Interviewer: The target is a phage repressor protein from Halobacteria: MRPTPGWMTMTDLVILEFLNDYNLELAPKPLYRNLNRHGHDIGYSTVRGRLPELAEKGLLVKDSDGYYQLSDLGREYLTGDIDADELEDA

The starting nanobody, numbered sequentially, is: EVQLVESGGGLVQPGGSLTLSCAASGSTSGISVMAWYRQAPGKKRELVAGIGRTGLANYMDSVKGRFTISRDNAKNSVYLQMNSLRAEDTAVYYCAAYTFSPGLRLYWGQGTLVTVSS

Structure prediction before any mutation:
Amino acid sequence: MRPTPGWMTMTDLVILEFLNDYNLELAPKPLYRNLNRHGHDIGYSTVRGRLPELAEKGLLVKDSDGYYQLSDLGREYLTGDIDADELEDA
Amino acid sequence: EVQLVESGGGLVQPGGSLTLSCAASGSTSGISVMAWYRQAPGKKRELVAGIGRTGLANYMDSVKGRFTISRDNAKNSVYLQMNSLRAEDTAVYYCAAYTFSPGLRLYWGQGTLVTVSS
Repeated sequence: MRPTPGWMTMTDLVILEFLNDYNLELAPKPLYRNLNRHGHDIGYSTVRGRLPELAEKGLLVKDSDGYYQLSDLGREYLTGDIDADELEDA
Repeated sequence: EVQLVESGGGLVQPGGSLTLSCAASGSTSGISVMAWYRQAPGKKRELVAGIGRTGLANYMDSVKGRFTISRDNAKNSVYLQMNSLRAEDTAVYYCAAYTFSPGLRLYWGQGTLVTVSS
């Protein structure tokens, strides 16, 4: 078990694990749609709101076209190569 | 095609401890996040704790420091260690598993009752 920082939500974990599993870059609406293909509802406004926060923490990279993907730091965090304290410095 | 089986619920006195277990079977390779939810009578089901593939754990505020979620990927199992139990922790506890193939799916167990009472 590795505790997440206080600002991180379950929605964040779901987004990060999804992008890691599929190695994708997606704009917010397509990401939301792919997360919810089978009718389980994480709200669009929730997903859209979390993406900039994850990018600000360095876990995602946003390109000039508004697509998000898992950063190298994000991948290292998910694998356990870094801890939560290093996210606050990134 | 994921089946979840919970165990470990029961009656316990305030301040006591219980360990809940949940074993996943079926198409388990697609499981990403595993979680515990609970539902008290007359209340909405609420997320208690969740855990990612590599052990990143997230908790609701009221259980931080008292509950510990853990995961054994080799057994496809998730556990909830509940310490310093209070009357407000009385609920049916549900195991949940998130899969992403294709798209997000959420599988539920049948639930296990935890009663905290003198």

Designer: Every structure and outcome here is computed, with no binding measured.

Interviewer: In the binder's CDR3, P102 rests against target R37 and H38, and L106 against target H40. Are P102L and L106N gain-of-affinity substitutions?

Designer: No, together they reduce predicted affinity, so the starting design stays. The variant has no reliable placement on the target, leaving the cause unclear.

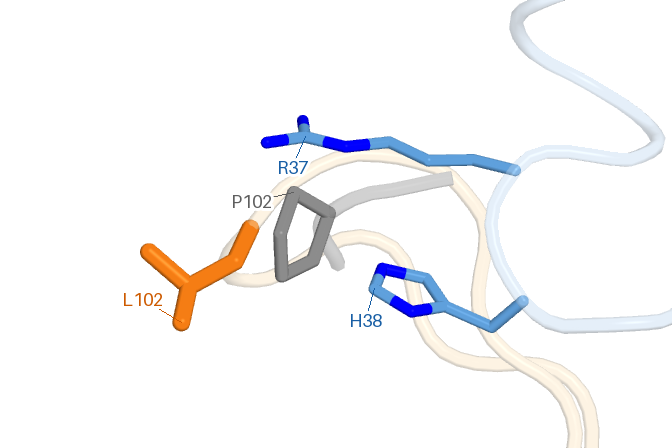
P102L beside target R37 and H38, with the old side chain gray, the new one orange and target residues blue. Only one of the repeated predictions is pictured each time, with dashes for its possible hydrogen bonds; the text goes by what most predictions agree on, which may be fewer bonds.

Interviewer: Binder V33 contacts target M10 and E17, while binder G52 and S101 graze target E17 and Y22, respectively. Binder T54 hydrogen-bonds to target R2 and L78 and touches T79. Is the V33I, G52A, T54S, S101A variant worse at binding than the start?

Designer: No, it's predicted to be better, and all four carry forward. I33 adds target L13 and V14, A52 meets target L13 and E17, and A101's backbone bonds to target Y22. S54 keeps the hydrogen bonds with less packing. The added carbons at 33 and 52 may fill space against the target helix, though no substitution is isolated.

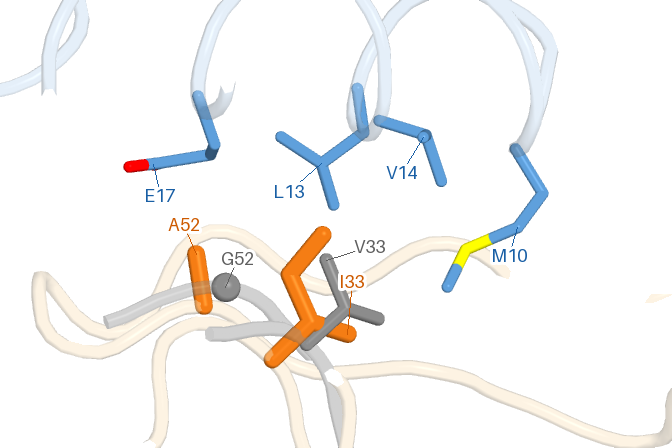
V33I and G52A with target M10, L13, V14 and E17.

Interviewer: Alongside those I33 and A101 contacts, binder N58 hydrogen-bonds to target T4, M8 and M10, and G103 skims target F18, N34 and H38. Do I33Y, N58F, A101W and G103E compromise recognition?

Designer: Yes, predicted recognition suffers badly, and no dependable pose emerges. Three new aromatic side chains may overcrowd the interface.

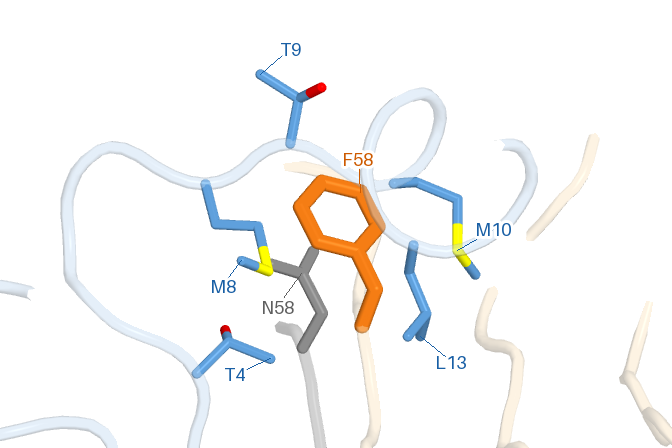
N58F with target T4, M8, T9 and M10.

Interviewer: Binder S54 bonds to target R2 and L78, and A57 to target R2 and T4. Binder F100 covers target V14, E17, F18, D21 and Y22, and L104 meets target N34, L35 and H40. With S54F, A57T, F100H and L104R, would binding get stronger?

Designer: No, it would be expected to weaken greatly. F54 loses the bond to target L78, while T57 keeps its backbone bonds. H100 retains only target D21 and Y22, and R104 has no stable contact. Polar replacements probably suit the hydrophobic patch under CDR3 poorly.

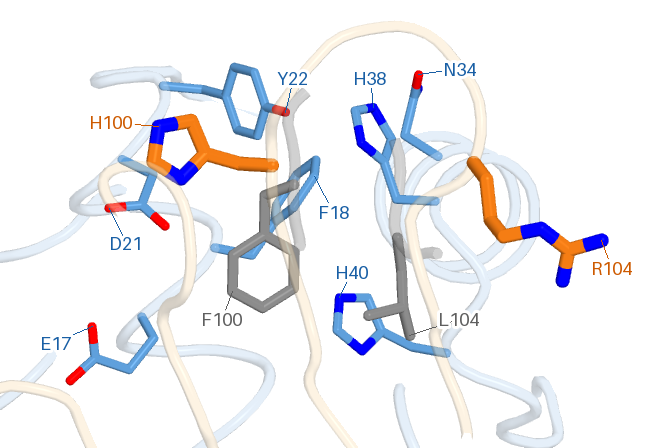
F100H and L104R with target F18, D21, Y22, N34 and H40.

Interviewer: Binder L56 nestles among target R2, T4, L13, Y77 and L78, and Y98 lies against target M10 and V14. Does the L56F, Y98D variant hold on as well as before?

Designer: No, its modelled hold is far poorer, with no trustworthy pose. Phenylalanine may fit leucine's niche badly, and aspartate brings charge to a nonpolar surface.

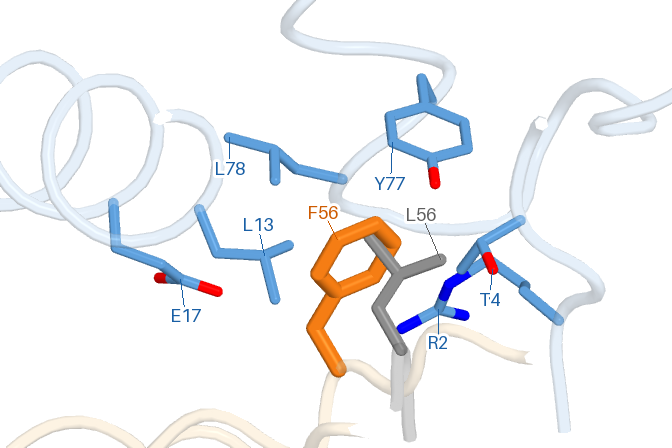
L56F among target R2, T4, L13, Y77 and L78.

Interviewer: With binder L56 in that niche and N58 bonded to the target's N-terminal region, are L56K and N58D gain-of-affinity substitutions?

Designer: No, predicted affinity falls sharply. The binder's placement is uncertain, but partly burying two new charges is plausibly costly.

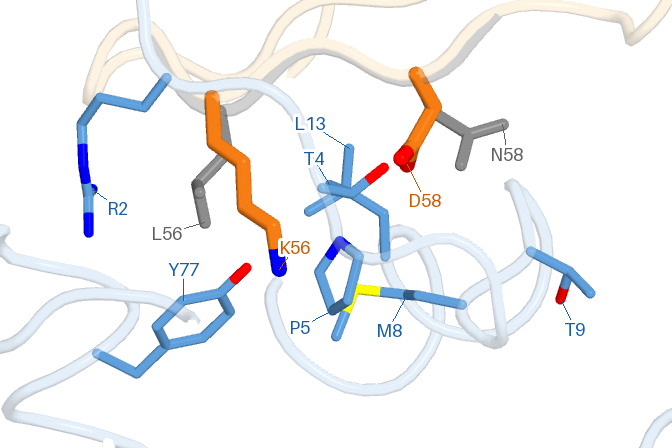
L56K and N58D laid onto the earlier design's pose, near target R2, T4, M8 and Y77.

Interviewer: Binder N58 bonds to target T4, M8 and M10, P102 contacts target R37 and H38, and L104 leans on target L35 and H40. Is the N58L, P102E, L104V variant worse at binding than the best design so far?

Designer: No, it's predicted to be better, and all three are kept. L58 trades hydrogen bonds for packing, E102's backbone bonds to target R37 and H38, and V104 adds target V14 and F18. Valine may seat better in that hydrophobic patch, but the gain belongs to the set.

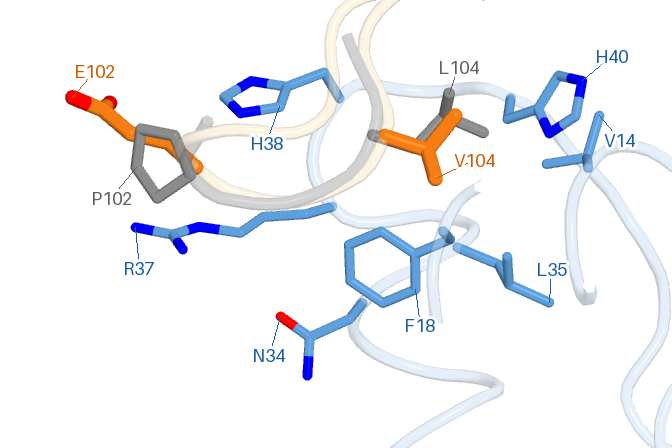
L104V and P102E with target V14, F18, L35, R37 and H38.

Interviewer: Binder L58 now touches target T4, T9 and M10, Y59 brushes target M1, and Y98 contacts target M10, V14 and H40. Do L58E, Y59F and Y98D compromise recognition?

Designer: Yes, severely in the prediction. F59 settles against target M1, and E58 bonds to target T4 but lies beside nonpolar M10 and L13. D98 bonds to target H40 while abandoning M10 and V14. The new bonds probably cannot repay buried charge and lost aromatic packing.

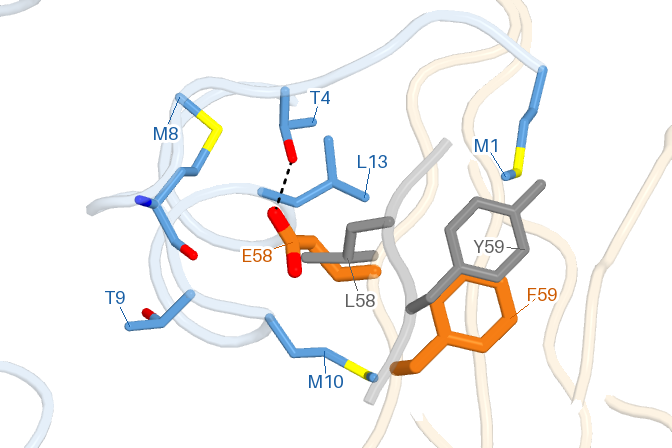
L58E and Y59F with target M1, T4, M10 and L13.

Interviewer: Binder L56 contacts target R2, T4, Y77 and L78, and L58 sits by target T4, T9 and M10. If the binder carried L56P and L58N, would binding strengthen?

Designer: No, it is predicted to weaken. N58 recovers its hydrogen bonds, but P56 loses target T4 and L78 while gaining L13, and binder S54 loses its bond to target R2. Proline may distort this stretch of CDR2.

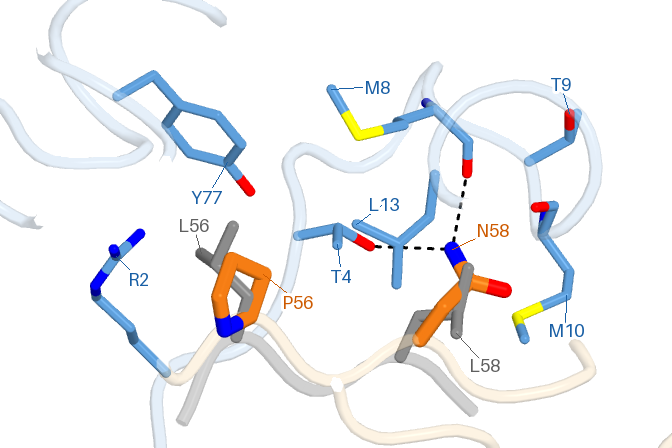
L56P and L58N with target R2, T4, M10 and Y77.

Interviewer: Binder S54 bonds to target R2 and the L78 backbone, beside binder L56's niche. Does the S54V, L56D variant still hold on as well?

Designer: No, its computed hold is much weaker. D56 forms a salt bridge with target R2 and bonds to Y77, but V54 lacks serine's hydrogen bonds, and binder G55 loses its backbone pairing with target R2. A salt bridge seems a poor exchange for that network and leucine's packing.

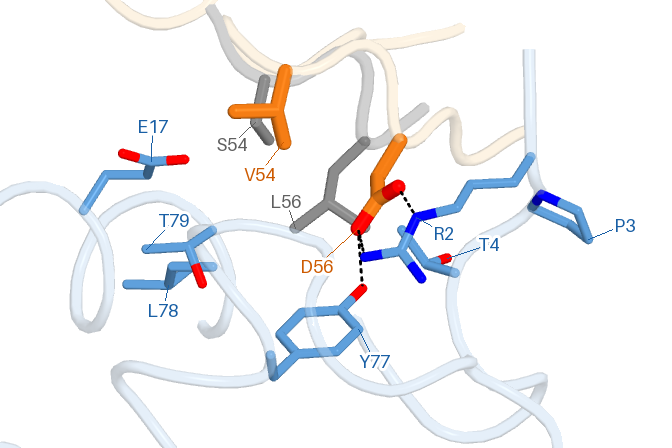
L56D and S54V with target R2, Y77 and L78.

Interviewer: Binder I33 touches target L13, V14 and E17, and V104 meets target V14, F18, L35 and H40. Binder G103 and R105 both border target H38. Are I33V, G103D, V104A and R105K gain-of-affinity substitutions?

Designer: No, predicted affinity drops steeply. V33 swaps target L13 for M10, A104 touches only target H38, and D103 and K105 scarcely reach it. Alanine is probably too small for the hydrophobic patch, though the others may contribute.

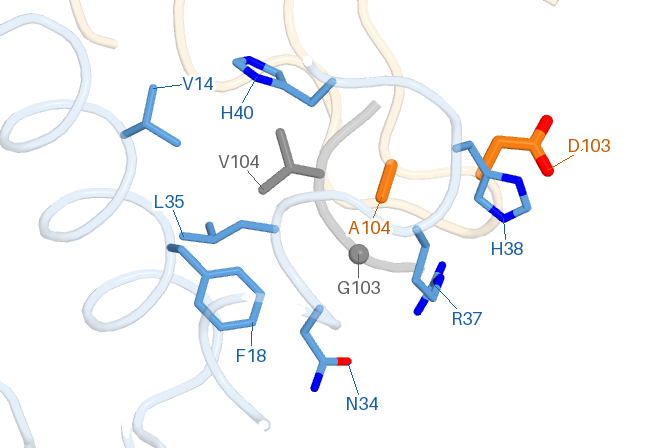
V104A and G103D with target V14, F18, L35 and H38.

Interviewer: Binder I33 and Y98 share target V14, Y98 also reaches target H40, and A101 bonds to target Y22. Is the I33V, Y98F, A101S variant worse at binding than the best design so far?

Designer: Yes, it's predicted to be worse. V33 loses target V14, F98 loses target H40, and S101 only grazes target Y22. These small losses may add up.

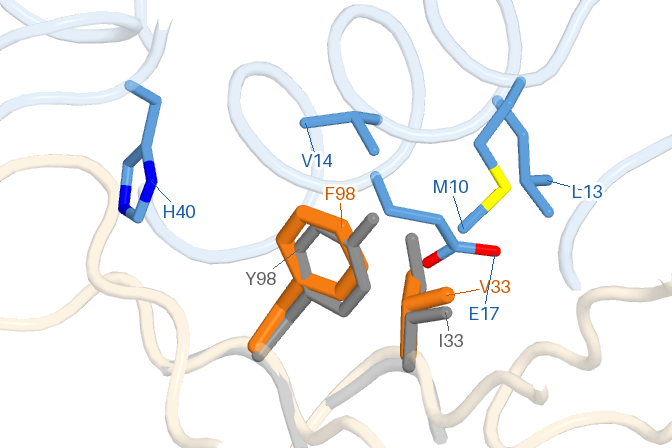
I33V and Y98F with target M10, V14, E17 and H40.

Interviewer: Binder L56 touches target R2, T4, Y77 and L78, E102 bonds to target R37 and H38, and R105 rests on target H38. Do L56I, E102P and R105Y compromise recognition?

Designer: Yes, modelled recognition declines. I56 and binder A57 both lose target T4. P102's backbone bonds to target Y22 instead, and Y105 adds a backbone bond to target H40. Isoleucine's branching near the backbone may disturb the neighboring pairing.

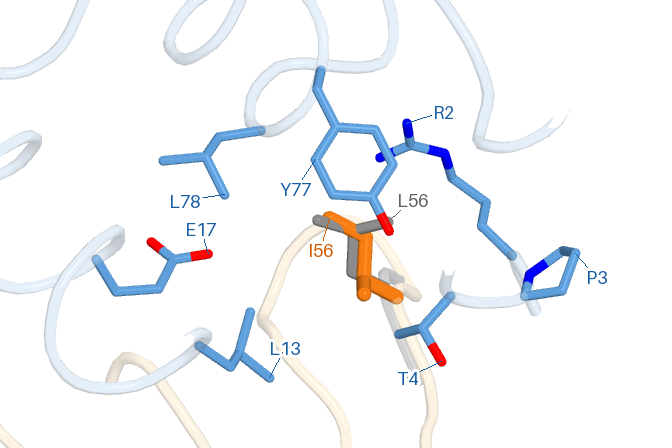
L56I with target R2, T4, Y77 and L78.

Interviewer: Binder G30 has no lasting contact, I33 lies on target L13, V14 and E17, and A101 bonds to target Y22. With G30S, I33V and A101S, would binding get stronger?

Designer: No, it is expected to weaken. S30 stays unengaged, V33 again loses target V14, and S101 loses the bond to target Y22. The repeat suggests that I33, A101 or both matter, without separating them.

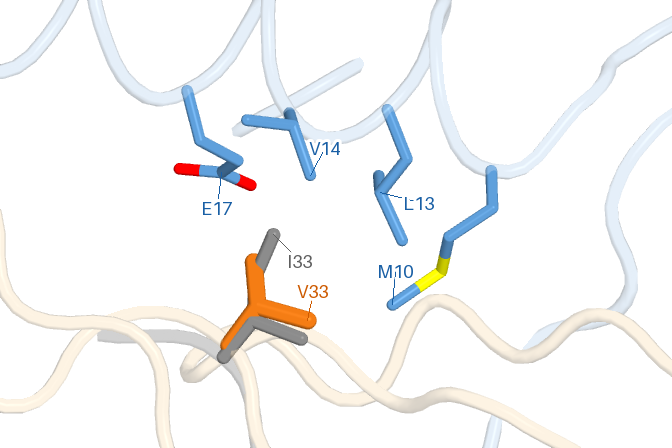
I33V with target M10, L13, V14 and E17.

Interviewer: Binder I33 and F100 both cover target V14 and E17, A57 pairs with target R2 and T4, and Y59 brushes target M1. Does the I33Y, A57N, Y59F, F100I variant hold on as well as before?

Designer: No, its predicted hold is far weaker, with no reliable pose to explain why. Both designs containing I33Y fare this way, hinting at crowding, but each carries other substitutions.

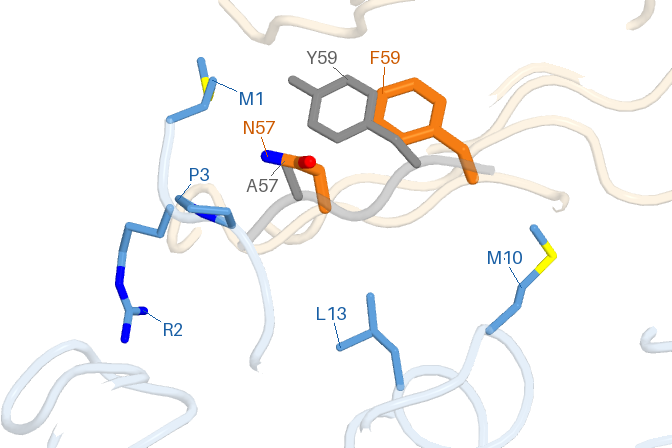
A57N and Y59F with target M1, R2 and P3.

Interviewer: Binder L58 rests on target T4, T9 and M10, and Y59 hardly reaches target M1. Are L58N and Y59F gain-of-affinity substitutions?

Designer: Yes, together they improve predicted affinity, and both carry forward. N58 bonds to target T4 and the M8 and M10 backbones, while binder F59 and T68 close against target M1. A neutral amide can both donate and accept hydrogen bonds, which probably suits this loop. Since L58 also appears in an improved design, those bonds look dispensable.

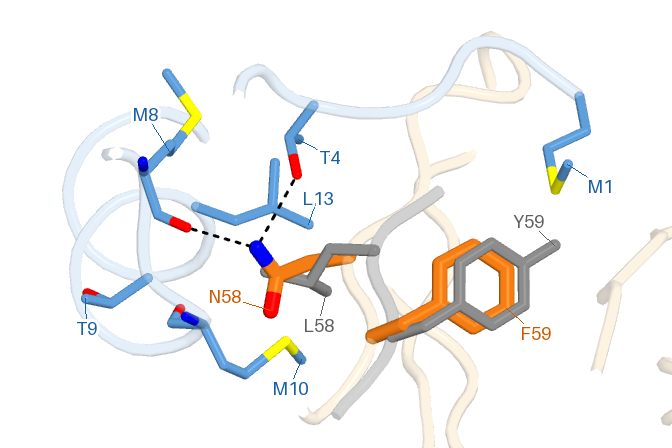
L58N and Y59F with target M1, T4, M8 and M10.

Interviewer: Binder N58 makes those bonds, and Y98 contacts target M10, V14 and H40. Is the N58H, Y98F variant worse at binding than the best design so far?

Designer: No, they're predicted to be comparable, and the best design so far stays. H58 loses the backbone bonds but keeps its packing and the bond to target T4, and F98 preserves tyrosine's contacts. The ring at 98 seems more important than its hydroxyl.

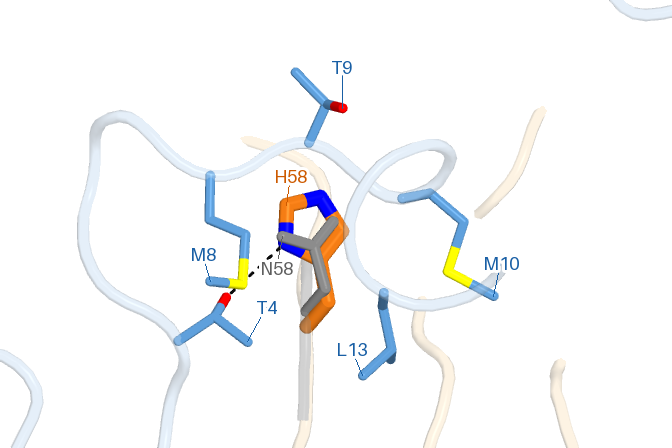
N58H with target T4, T9 and M10.

Interviewer: Binder Y98 covers that same patch, and E102's backbone bonds to target R37 and H38. Do Y98F and E102D compromise recognition?

Designer: Yes, predicted recognition is poorer. Yet F98 keeps its packing, and D102 gains a salt bridge with target R37 and a side-chain bond to target H38. The contacts don't explain this result.

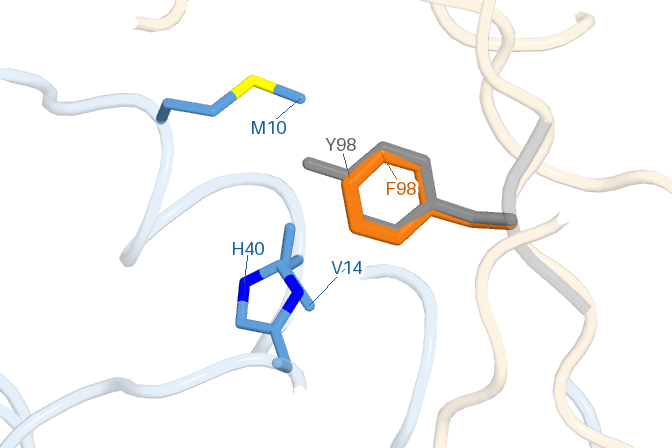
Y98F with target M10, V14 and H40.

Interviewer: Which design is best overall?

Designer: The one carrying V33I, G52A, T54S, Y59F, S101A, P102E and L104V, with N58 restored. It is predicted to bind far better than the start, with a confidently modelled interface: EVQLVESGGGLVQPGGSLTLSCAASGSTSGISIMAWYRQAPGKKRELVAGIARSGLANFMDSVKGRFTISRDNAKNSVYLQMNSLRAEDTAVYYCAAYTFAEGVRLYWGQGTLVTVSS

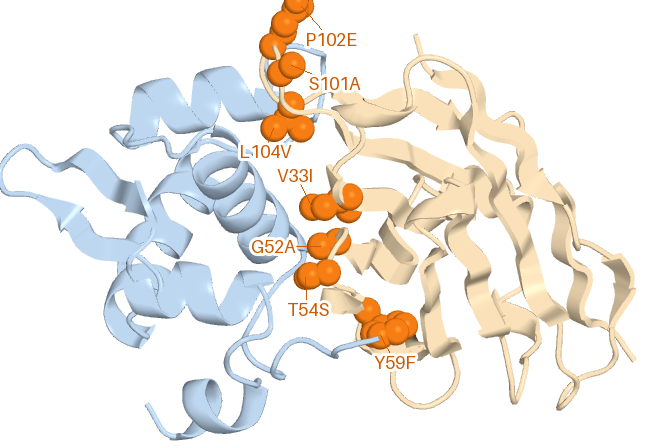
The final complex, with the target pale blue, the binder pale orange and side chains that differ from the start as orange spheres.

Interviewer: What does this target want from a binder?

Designer: The predictions favor a CDR2 whose G55 and A57 pair backbone to backbone with target R2 and T4. Around them, they favor a small hydroxyl side chain at 54, leucine at 56, a neutral residue such as asparagine at 58 and phenylalanine at 59, with binder R53 forming a salt bridge to target D21.

Against the target's helical surface around M10, V14, F18 and L35, they favor fitted hydrophobic side chains: isoleucine at 33, alanine at 52 and 101, aromatic rings at 98 and 100, and valine at 104. Binder E102 engages target R37 and H38 through its backbone.

They disfavor charge at binder positions 56, 58, 98 and 104, bulky rings at 33, and trimming the side chains that cover target V14, even when a design gains a polar contact. Because the substitutions come in groups, each single-position preference remains an inference.